Fitting a nanobody to the surface of TerB

On the tellurite resistance protein TerB, this nanobody covers a helical stretch and the loops beside it, including the tail of the chain. The surface mixes acidic side chains with hydrophobic ones. All structures and binding effects here are computed, with no experimental measurements behind them.

Target sequence: MEDTDLVASLIPAIEQQLESPETPFVKKTYERLMKDEETDEEDVLYMMAICLADESNRMFIDKRDFDIARYKELLDALPEIPQG

Starting nanobody: QVQLQESGGGLVQAGGSLRLSCAASGRISRFAYMGWYRQAPGKEREFVATITLGGRTNYADSVKGRFTISRDNAKNTVYLQMNSLKPEDTAVYYCAASTSYVWSSSGGQPESYDYWGQGTQVTVSS

Modelled complex:
Amino acid sequence: MEDTDLVASLIPAIEQQLESPETPFVKKTYERLMKDEETDEEDVLYMMAICLADESNRMFIDKRDFDIARYKELLDALPEIPQG
Amino acid sequence: QVQLQESGGGLVQAGGSLRLSCAASGRISRFAYMGWYRQAPGKEREFVATITLGGRTNYADSVKGRFTISRDNAKNTVYLQMNSLKPEDTAVYYCAASTSYVWSSSGGQPESYDYWGQGTQVTVSS
């Protein structure tokens, strides 16, 4: 159970980024997704957390710094979720 | 180049149980939704249940309390536990999946699915 919740554990980081002047594109993505329909906020936060998890995993595997441009690209593709 | 393959269908007496499985094969590593639909002879395909990657579920009123959808994200597999089966549950059950989190405004299920399985027959005898 908890192994399948790794993405959910990143939701607080998404929430912090929503308030950060360093990541204005995160708030823009959130607002875009919340406008399109009566989408549940939990689903919006979860799909954004998938994007964060995807880039964070790449950073670890490739032993490189977090790639903000790639993260933004993944968020811009939502609601289509990244495939790794 | 994704294939969905259902299994677990069969013949069961009313009041019995079956567990359906649907495994995805191909290059897609994550599905936003996986779900089950069914079609009885001479009827239109109808919604049964959906589950998101995050575990949020939705059920048709006719199956609530009797059916449980679950998924194993590591295996890209969705399950349908069907308890207290009735003759009216007799149908071909189809697995469906989508890579997008787009909801239908009318029912809490995806607007459409990208992939469909071939179906598995469930027959409930009285």

Numbering runs sequentially along each chain, not by an antibody scheme. Each design makes substitutions in the baseline, the best nanobody so far.

The first design changes serine 29 to asparagine, glycine 54 to valine and arginine 56 to isoleucine. Ser29, in the CDR1 loop, hydrogen-bonds to target Gln83. In CDR2, Gly54 grazes target Tyr46, and Arg56 forms salt bridges with target Asp40 and Asp43. Predicted binding is greatly impaired. The nanobody cannot be placed reliably, perhaps because isoleucine offers those acids no countercharge.

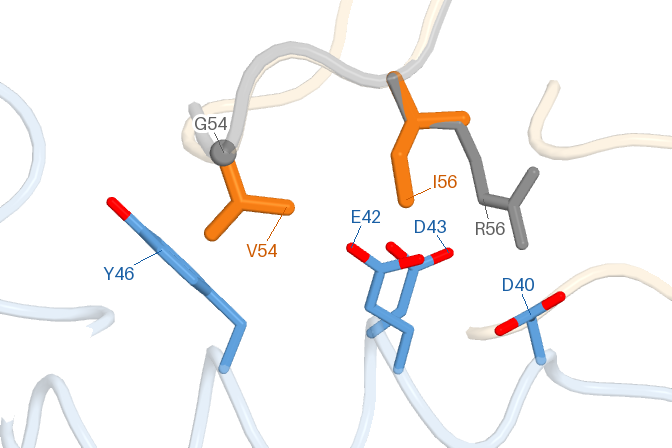
Glycine 54 to valine and arginine 56 to isoleucine, overlaid on the baseline pose near target Asp40, Asp43 and Tyr46, with old side chains gray, new ones orange and target residues blue. These views use one predicted model apiece and draw its polar contacts as dashes; a bond that most other predictions lack is treated as absent in the text.

Next come serine 105 to lysine and glycine 107 to arginine, at CDR3 positions without lasting target contact. This is a better predicted binder and becomes the baseline. Lys105 rests against target Glu38 and bonds to it through the backbone, Arg107 brushes the same residue, and nanobody Ala32 now meets target Ile81. Added positive charge probably suits this acidic loop.

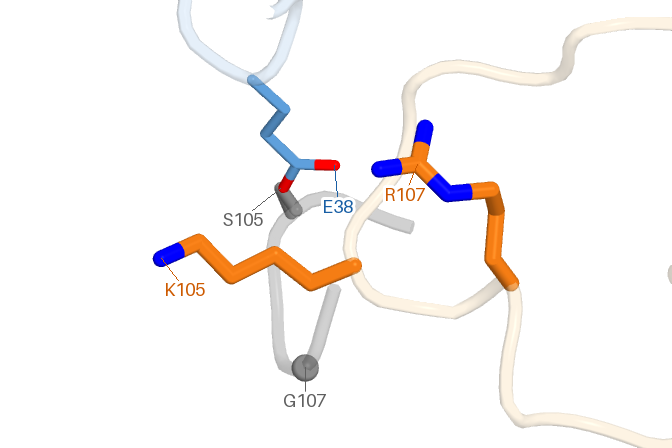
Serine 105 to lysine and glycine 107 to arginine, beside target Glu38.

The third design changes leucine 53 to methionine, threonine 99 to leucine and serine 100 to alanine. Leu53 lies against target Tyr46, Thr99 hydrogen-bonds to target Glu80 and the Ile81 backbone, and Ser100 skims target Pro79 and Glu80. The set is predicted to impair binding. Met53 only grazes target Thr4 and positions 99 and 100 disengage, suggesting a loosened hold on both helix and tail.

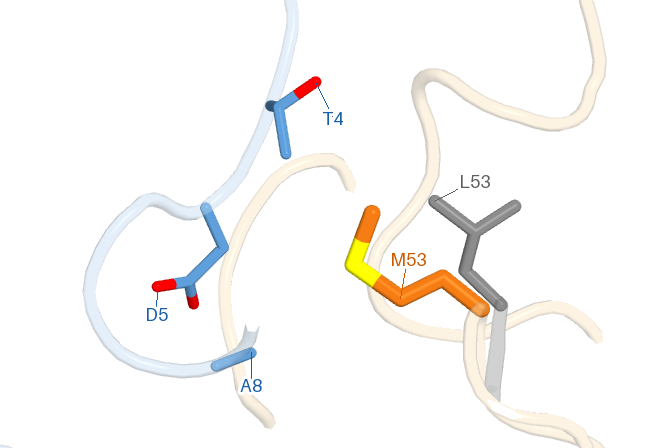
Leucine 53 to methionine near target Thr4, Asp5 and Ala8, with the baseline overlaid on the new pose.

Arginine 30 to asparagine accompanies alanine 32 to methionine and lysine 105 to arginine. Arg30 forms a salt bridge with target Asp54 and contacts the tail from Ile81 to Gln83; the others touch target Ile81 and Glu38. The result is a poorer predicted binder. Met32 reaches target Met47 and Arg105 pairs with target Asp36 and Glu38, but the lost Asp54 bridge may outweigh these gains.

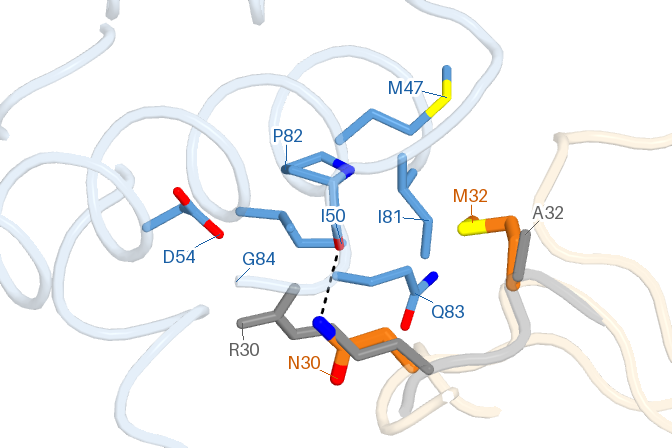
Arginine 30 to asparagine and alanine 32 to methionine, near target Met47, Asp54 and Ile81.

Threonine 99 to valine and serine 104 to proline alter residues that bond to target Glu80 and graze target Glu38, respectively. Together they impair predicted binding. Valine keeps the backbone bond but lacks a hydroxyl for Glu80. Nanobody Lys105 also loses its Glu38 bond, possibly because proline constrains the loop.

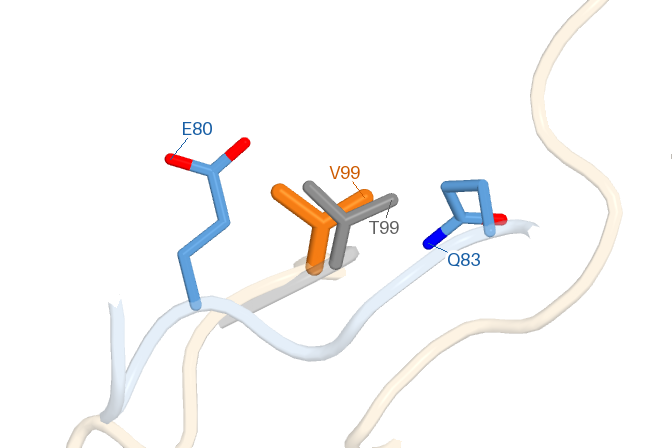
Threonine 99 to valine, beside target Glu80 and Gln83.

Another design combines glycine 54 to threonine, at the light contact with target Tyr46, and threonine 99 to leucine, at the bond to target Glu80. It is a poorer predicted binder. Thr54 meets target Glu42 and Tyr46 and bonds to Asp43, which may not repay losing the Glu80 bond.

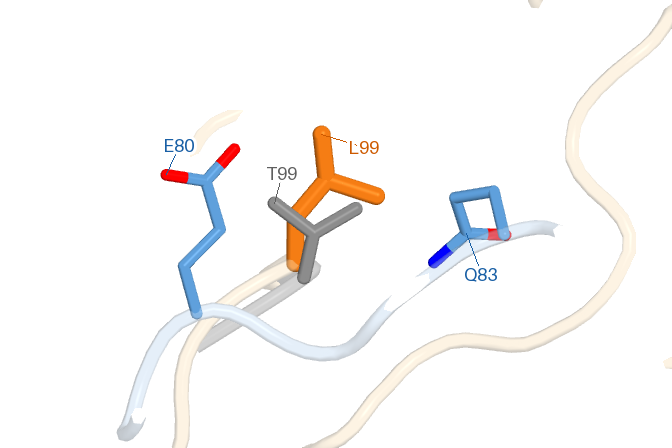
Threonine 99 to leucine, beside target Glu80 and Gln83.

Leucine 53 to aspartate and lysine 105 to isoleucine replace the partners of target Tyr46 and Glu38. The pair is predicted to impair binding severely, and no dependable complex emerges. A more negative nanobody plausibly fits this acidic surface less well.

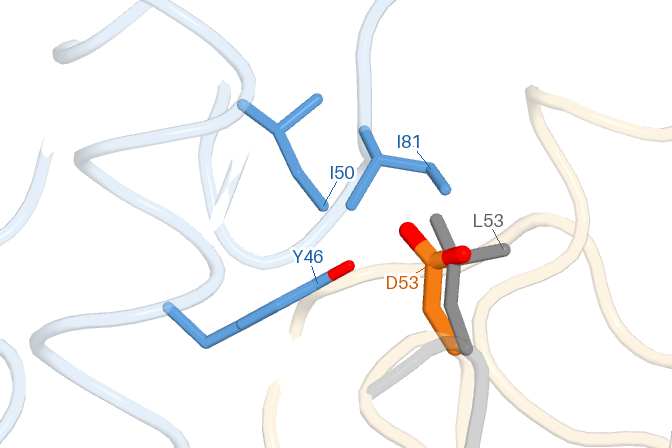
Leucine 53 to aspartate, overlaid on the baseline pose near target Tyr46, Ile50 and Ile81.

The eighth design changes threonine 99 to histidine, serine 104 to tyrosine and lysine 105 to histidine. Thr99 holds target Glu80 and Ile81, while the others touch target Glu38. It is a far poorer predicted binder. His99 retains only the backbone bond, His105 disengages and nanobody Ala32 leaves Ile81, so several losses probably add up.

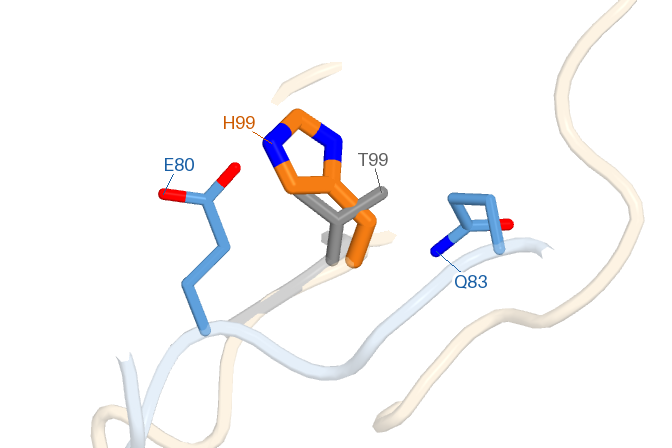
Threonine 99 to histidine, beside target Glu80 and Gln83.

Arginine 30 to isoleucine and lysine 105 to asparagine replace the partners of target Asp54 and Glu38. Predicted binding is sharply impaired. The placement is too uncertain to read contacts, though the loss of positive charge is a plausible cause.

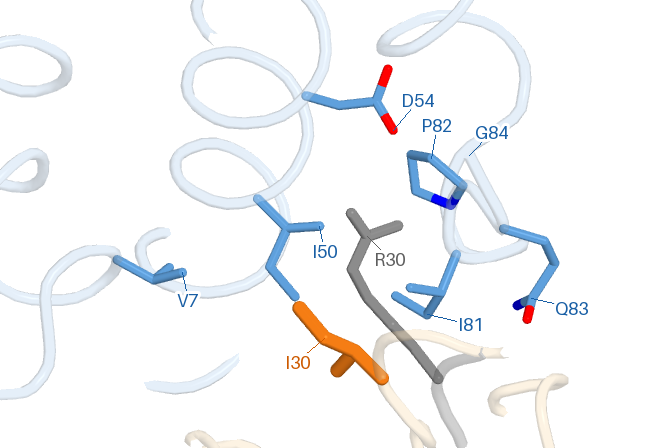
Arginine 30 to isoleucine, near target Ile50, Asp54 and Gln83.

Alanine 32 to isoleucine and threonine 99 to methionine both change residues touching target Ile81. This gives a much poorer predicted binder, with no trustworthy placement. Losing the threonine hydroxyl may contribute.

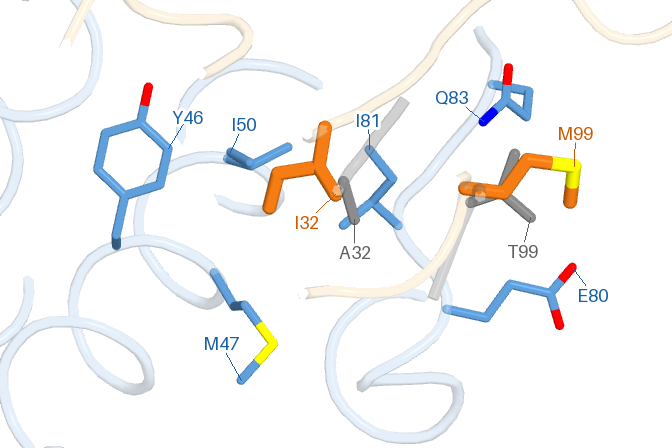
Threonine 99 to methionine and alanine 32 to isoleucine, near target Met47, Glu80 and Ile81.

Next are arginine 30 to serine, tryptophan 103 to serine and glutamine 109 to isoleucine. Arg30 spans target Asp54 and the tail, Trp103 contacts target Asp36 and Thr39, and Gln109 has no stable partner. These are predicted to impair binding. Ser103 bonds to Asp36 and Ile109 stays free, while Ser30 keeps only a backbone bond to target Gln83, the likeliest cost.

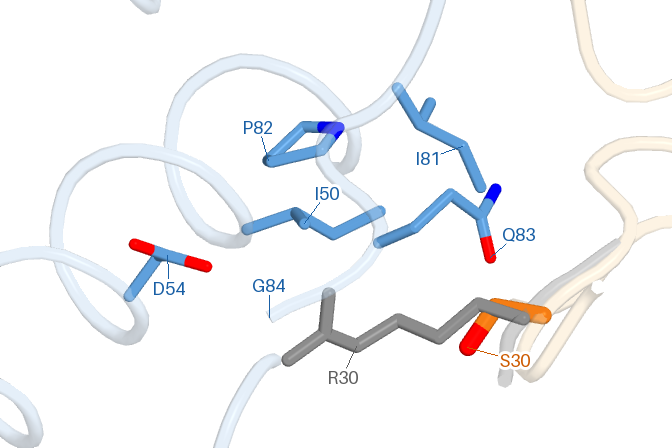
Arginine 30 to serine, near target Asp54, Pro82 and Gln83.

The twelfth design changes alanine 32 to tryptophan, serine 104 to tyrosine and lysine 105 to valine. Ala32 touches target Ile81, and the others target Glu38. Predicted binding is poorer. Trp32 spreads across the target helix, but positions 104 and 105 detach and nanobody Tyr101 leaves Ile81, which may offset the added contact.

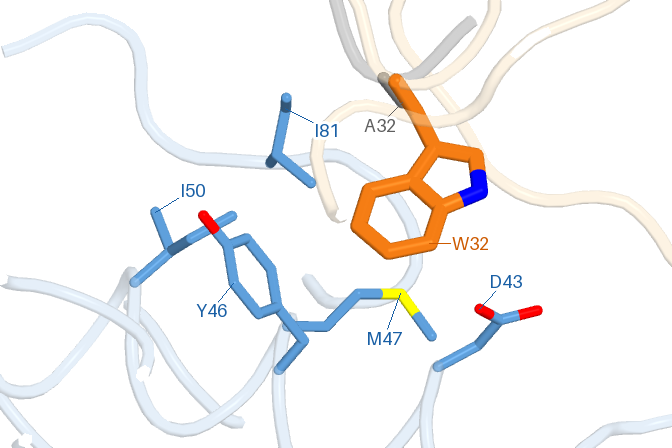
Alanine 32 to tryptophan, among target Asp43, Tyr46, Met47, Ile50 and Ile81.

Arginine 30 to histidine comes with glycine 54 to leucine and tyrosine 101 to histidine. Arg30 pairs with target Asp54, Gly54 skims target Tyr46, and Tyr101 nestles among target Asp43, Met47 and Ile81 while bonding to the Pro79 backbone. The combination greatly impairs predicted binding. No reliable arrangement emerges, perhaps because histidine replaces neither arginine's charge nor tyrosine's broad ring.

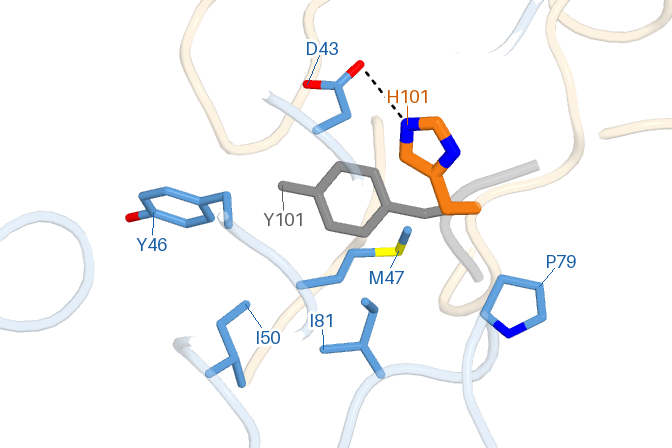
Tyrosine 101 to histidine, among target Asp43, Met47, Pro79 and Ile81.

Arginine 30 to leucine and serine 104 to tyrosine revisit the bridge to target Asp54 and the light touch on target Glu38. This is a poorer predicted binder. Leu30 finds target Val7 and Ile50, but nanobody Ser29 loses bonds to target Gln83 and nanobody Lys105 its bond to Glu38. Hydrophobic contact seems to come at the tail's expense here.

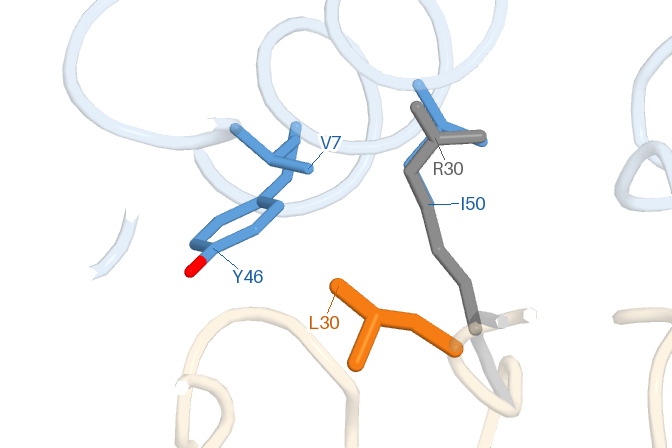
Arginine 30 to leucine near target Val7, Tyr46 and Ile50, with the baseline overlaid on the new pose.

The fifteenth design changes arginine 30 to tyrosine, tryptophan 103 to serine and lysine 105 to serine. Their target partners are, respectively, Asp54 and the tail, Asp36 and Thr39, and Glu38. It is predicted to improve binding and becomes the baseline. In a shifted pose, Tyr30 lies against target Val7, Ile50 and Ile81, keeping its backbone bond to Gln83. Both serines hydrogen-bond to Glu38, and nanobody Thr52 bonds to target Asp43 as Arg56 loses its bridge there. Tyrosine may help by adding hydrophobic contact while holding the tail, though the serines could share the credit.

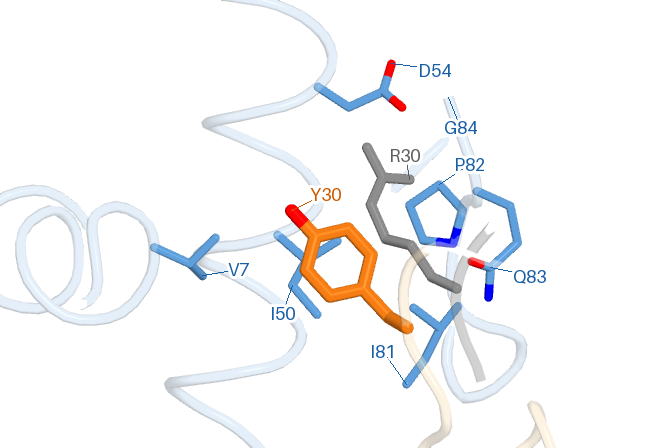
Arginine 30 to tyrosine, near target Val7, Ile50, Asp54 and Ile81.

Tyrosine 30 to arginine and serine 100 to arginine then replace that ring against target Val7, Ile50 and Ile81 and a serine against target Glu80. Predicted binding improves, making this the baseline. Arg30 regains target Asp54, Arg100 lies along target Pro79 and Glu80, and nanobody Arg56 adds a bridge to target Glu42. Better charge matching is a likely reason, though neither substitution is tested alone.

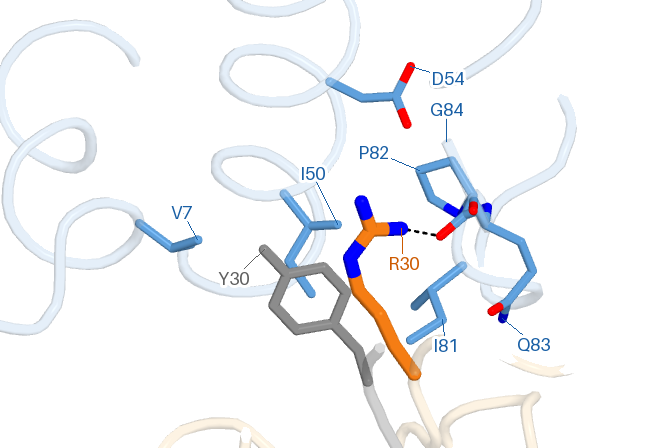
Tyrosine 30 to arginine, near target Val7, Asp54, Pro82 and Gln83.

Serine 29 to aspartate joins phenylalanine 31 to valine and arginine 100 to leucine. Ser29 bonds to target Gln83, Phe31 brushes target Ile81, and Arg100 covers target Pro79 and Glu80. A far poorer predicted binder results. Val31 and Leu100 keep similar contacts, but Asp29 retains only its backbone's bond to Gln83. Lost hydrogen bonding and a more negative charge could both matter.

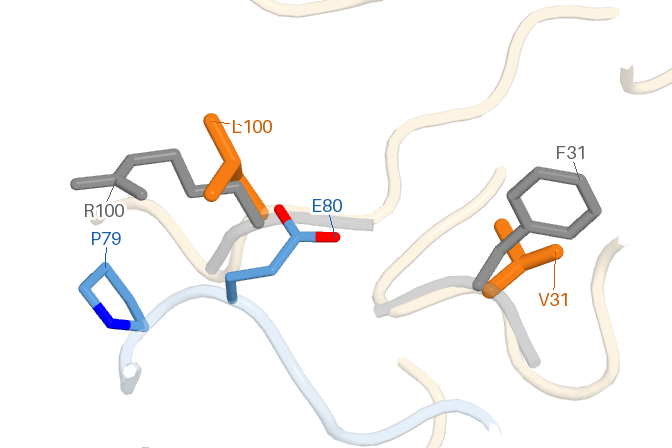
Arginine 100 to leucine and phenylalanine 31 to valine, with target Pro79 and Glu80.

Arginine 56 to tyrosine is paired with serine 104 to histidine. Arg56 bridges target Asp40, Glu42 and Asp43, and Ser104 also bonds to Asp40. The pair is predicted to impair binding greatly. His104 preserves its bond while Tyr56 merely grazes Glu42, pointing to the lost salt bridges as the probable cause.

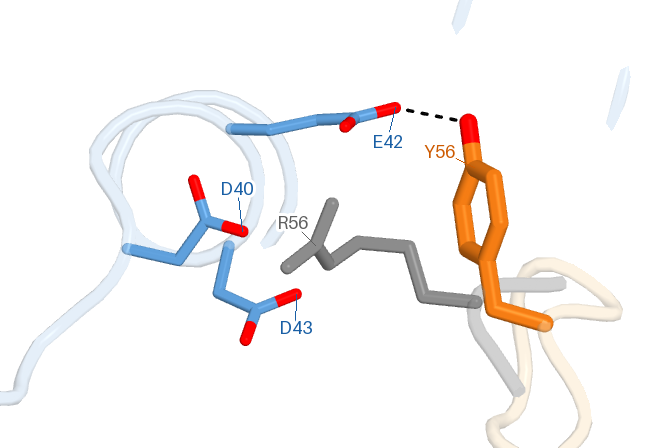
Arginine 56 to tyrosine, beside target Asp40, Glu42 and Asp43.

The best overall is the sixteenth design, a far better predicted binder than the start. Its net substitutions are serine 100 to arginine, tryptophan 103 to serine and glycine 107 to arginine, with Arg107 now forming a salt bridge to target Asp43.

Final nanobody: QVQLQESGGGLVQAGGSLRLSCAASGRISRFAYMGWYRQAPGKEREFVATITLGGRTNYADSVKGRFTISRDNAKNTVYLQMNSLKPEDTAVYYCAASTRYVSSSSRGQPESYDYWGQGTQVTVSS

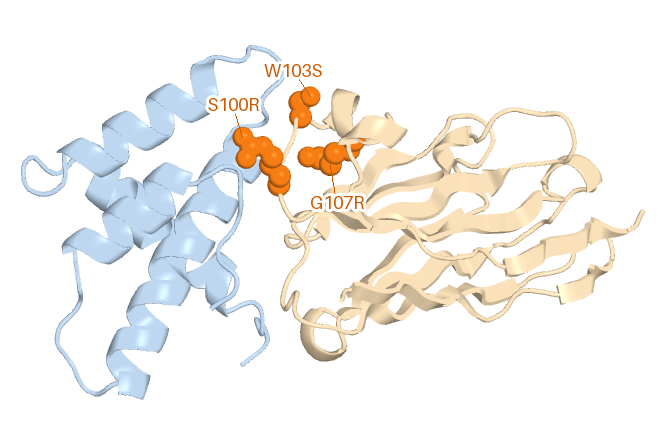
The final complex, with the target pale blue, the nanobody pale orange and side chains that differ from the start as orange spheres.

The predictions favor a binder that meets TerB's acids with positive charge: Arg30 for target Asp54, Arg56 for target Asp40, Glu42 and Asp43, and Arg107 for Asp43 as well. Along the target's tail, they favor small hydroxyl side chains at nanobody positions 29 and 99, with Arg100 alongside. Nanobody Ala32, Leu53 and Tyr101 cover the hydrophobic patch of target Tyr46, Met47, Ile50 and Ile81, while serines at 103 to 105 hydrogen-bond to target Glu38 and Asp40.

Because substitutions come in groups, lessons about single positions remain inferences. Still, the predictions argue against adding acidic residues, replacing nanobody Thr99 or Arg56, or enlarging its positions 32 and 54, even when bulk adds contacts. At nanobody position 30 they favor arginine, with tyrosine the only alternative tried that appears in a better predicted binder.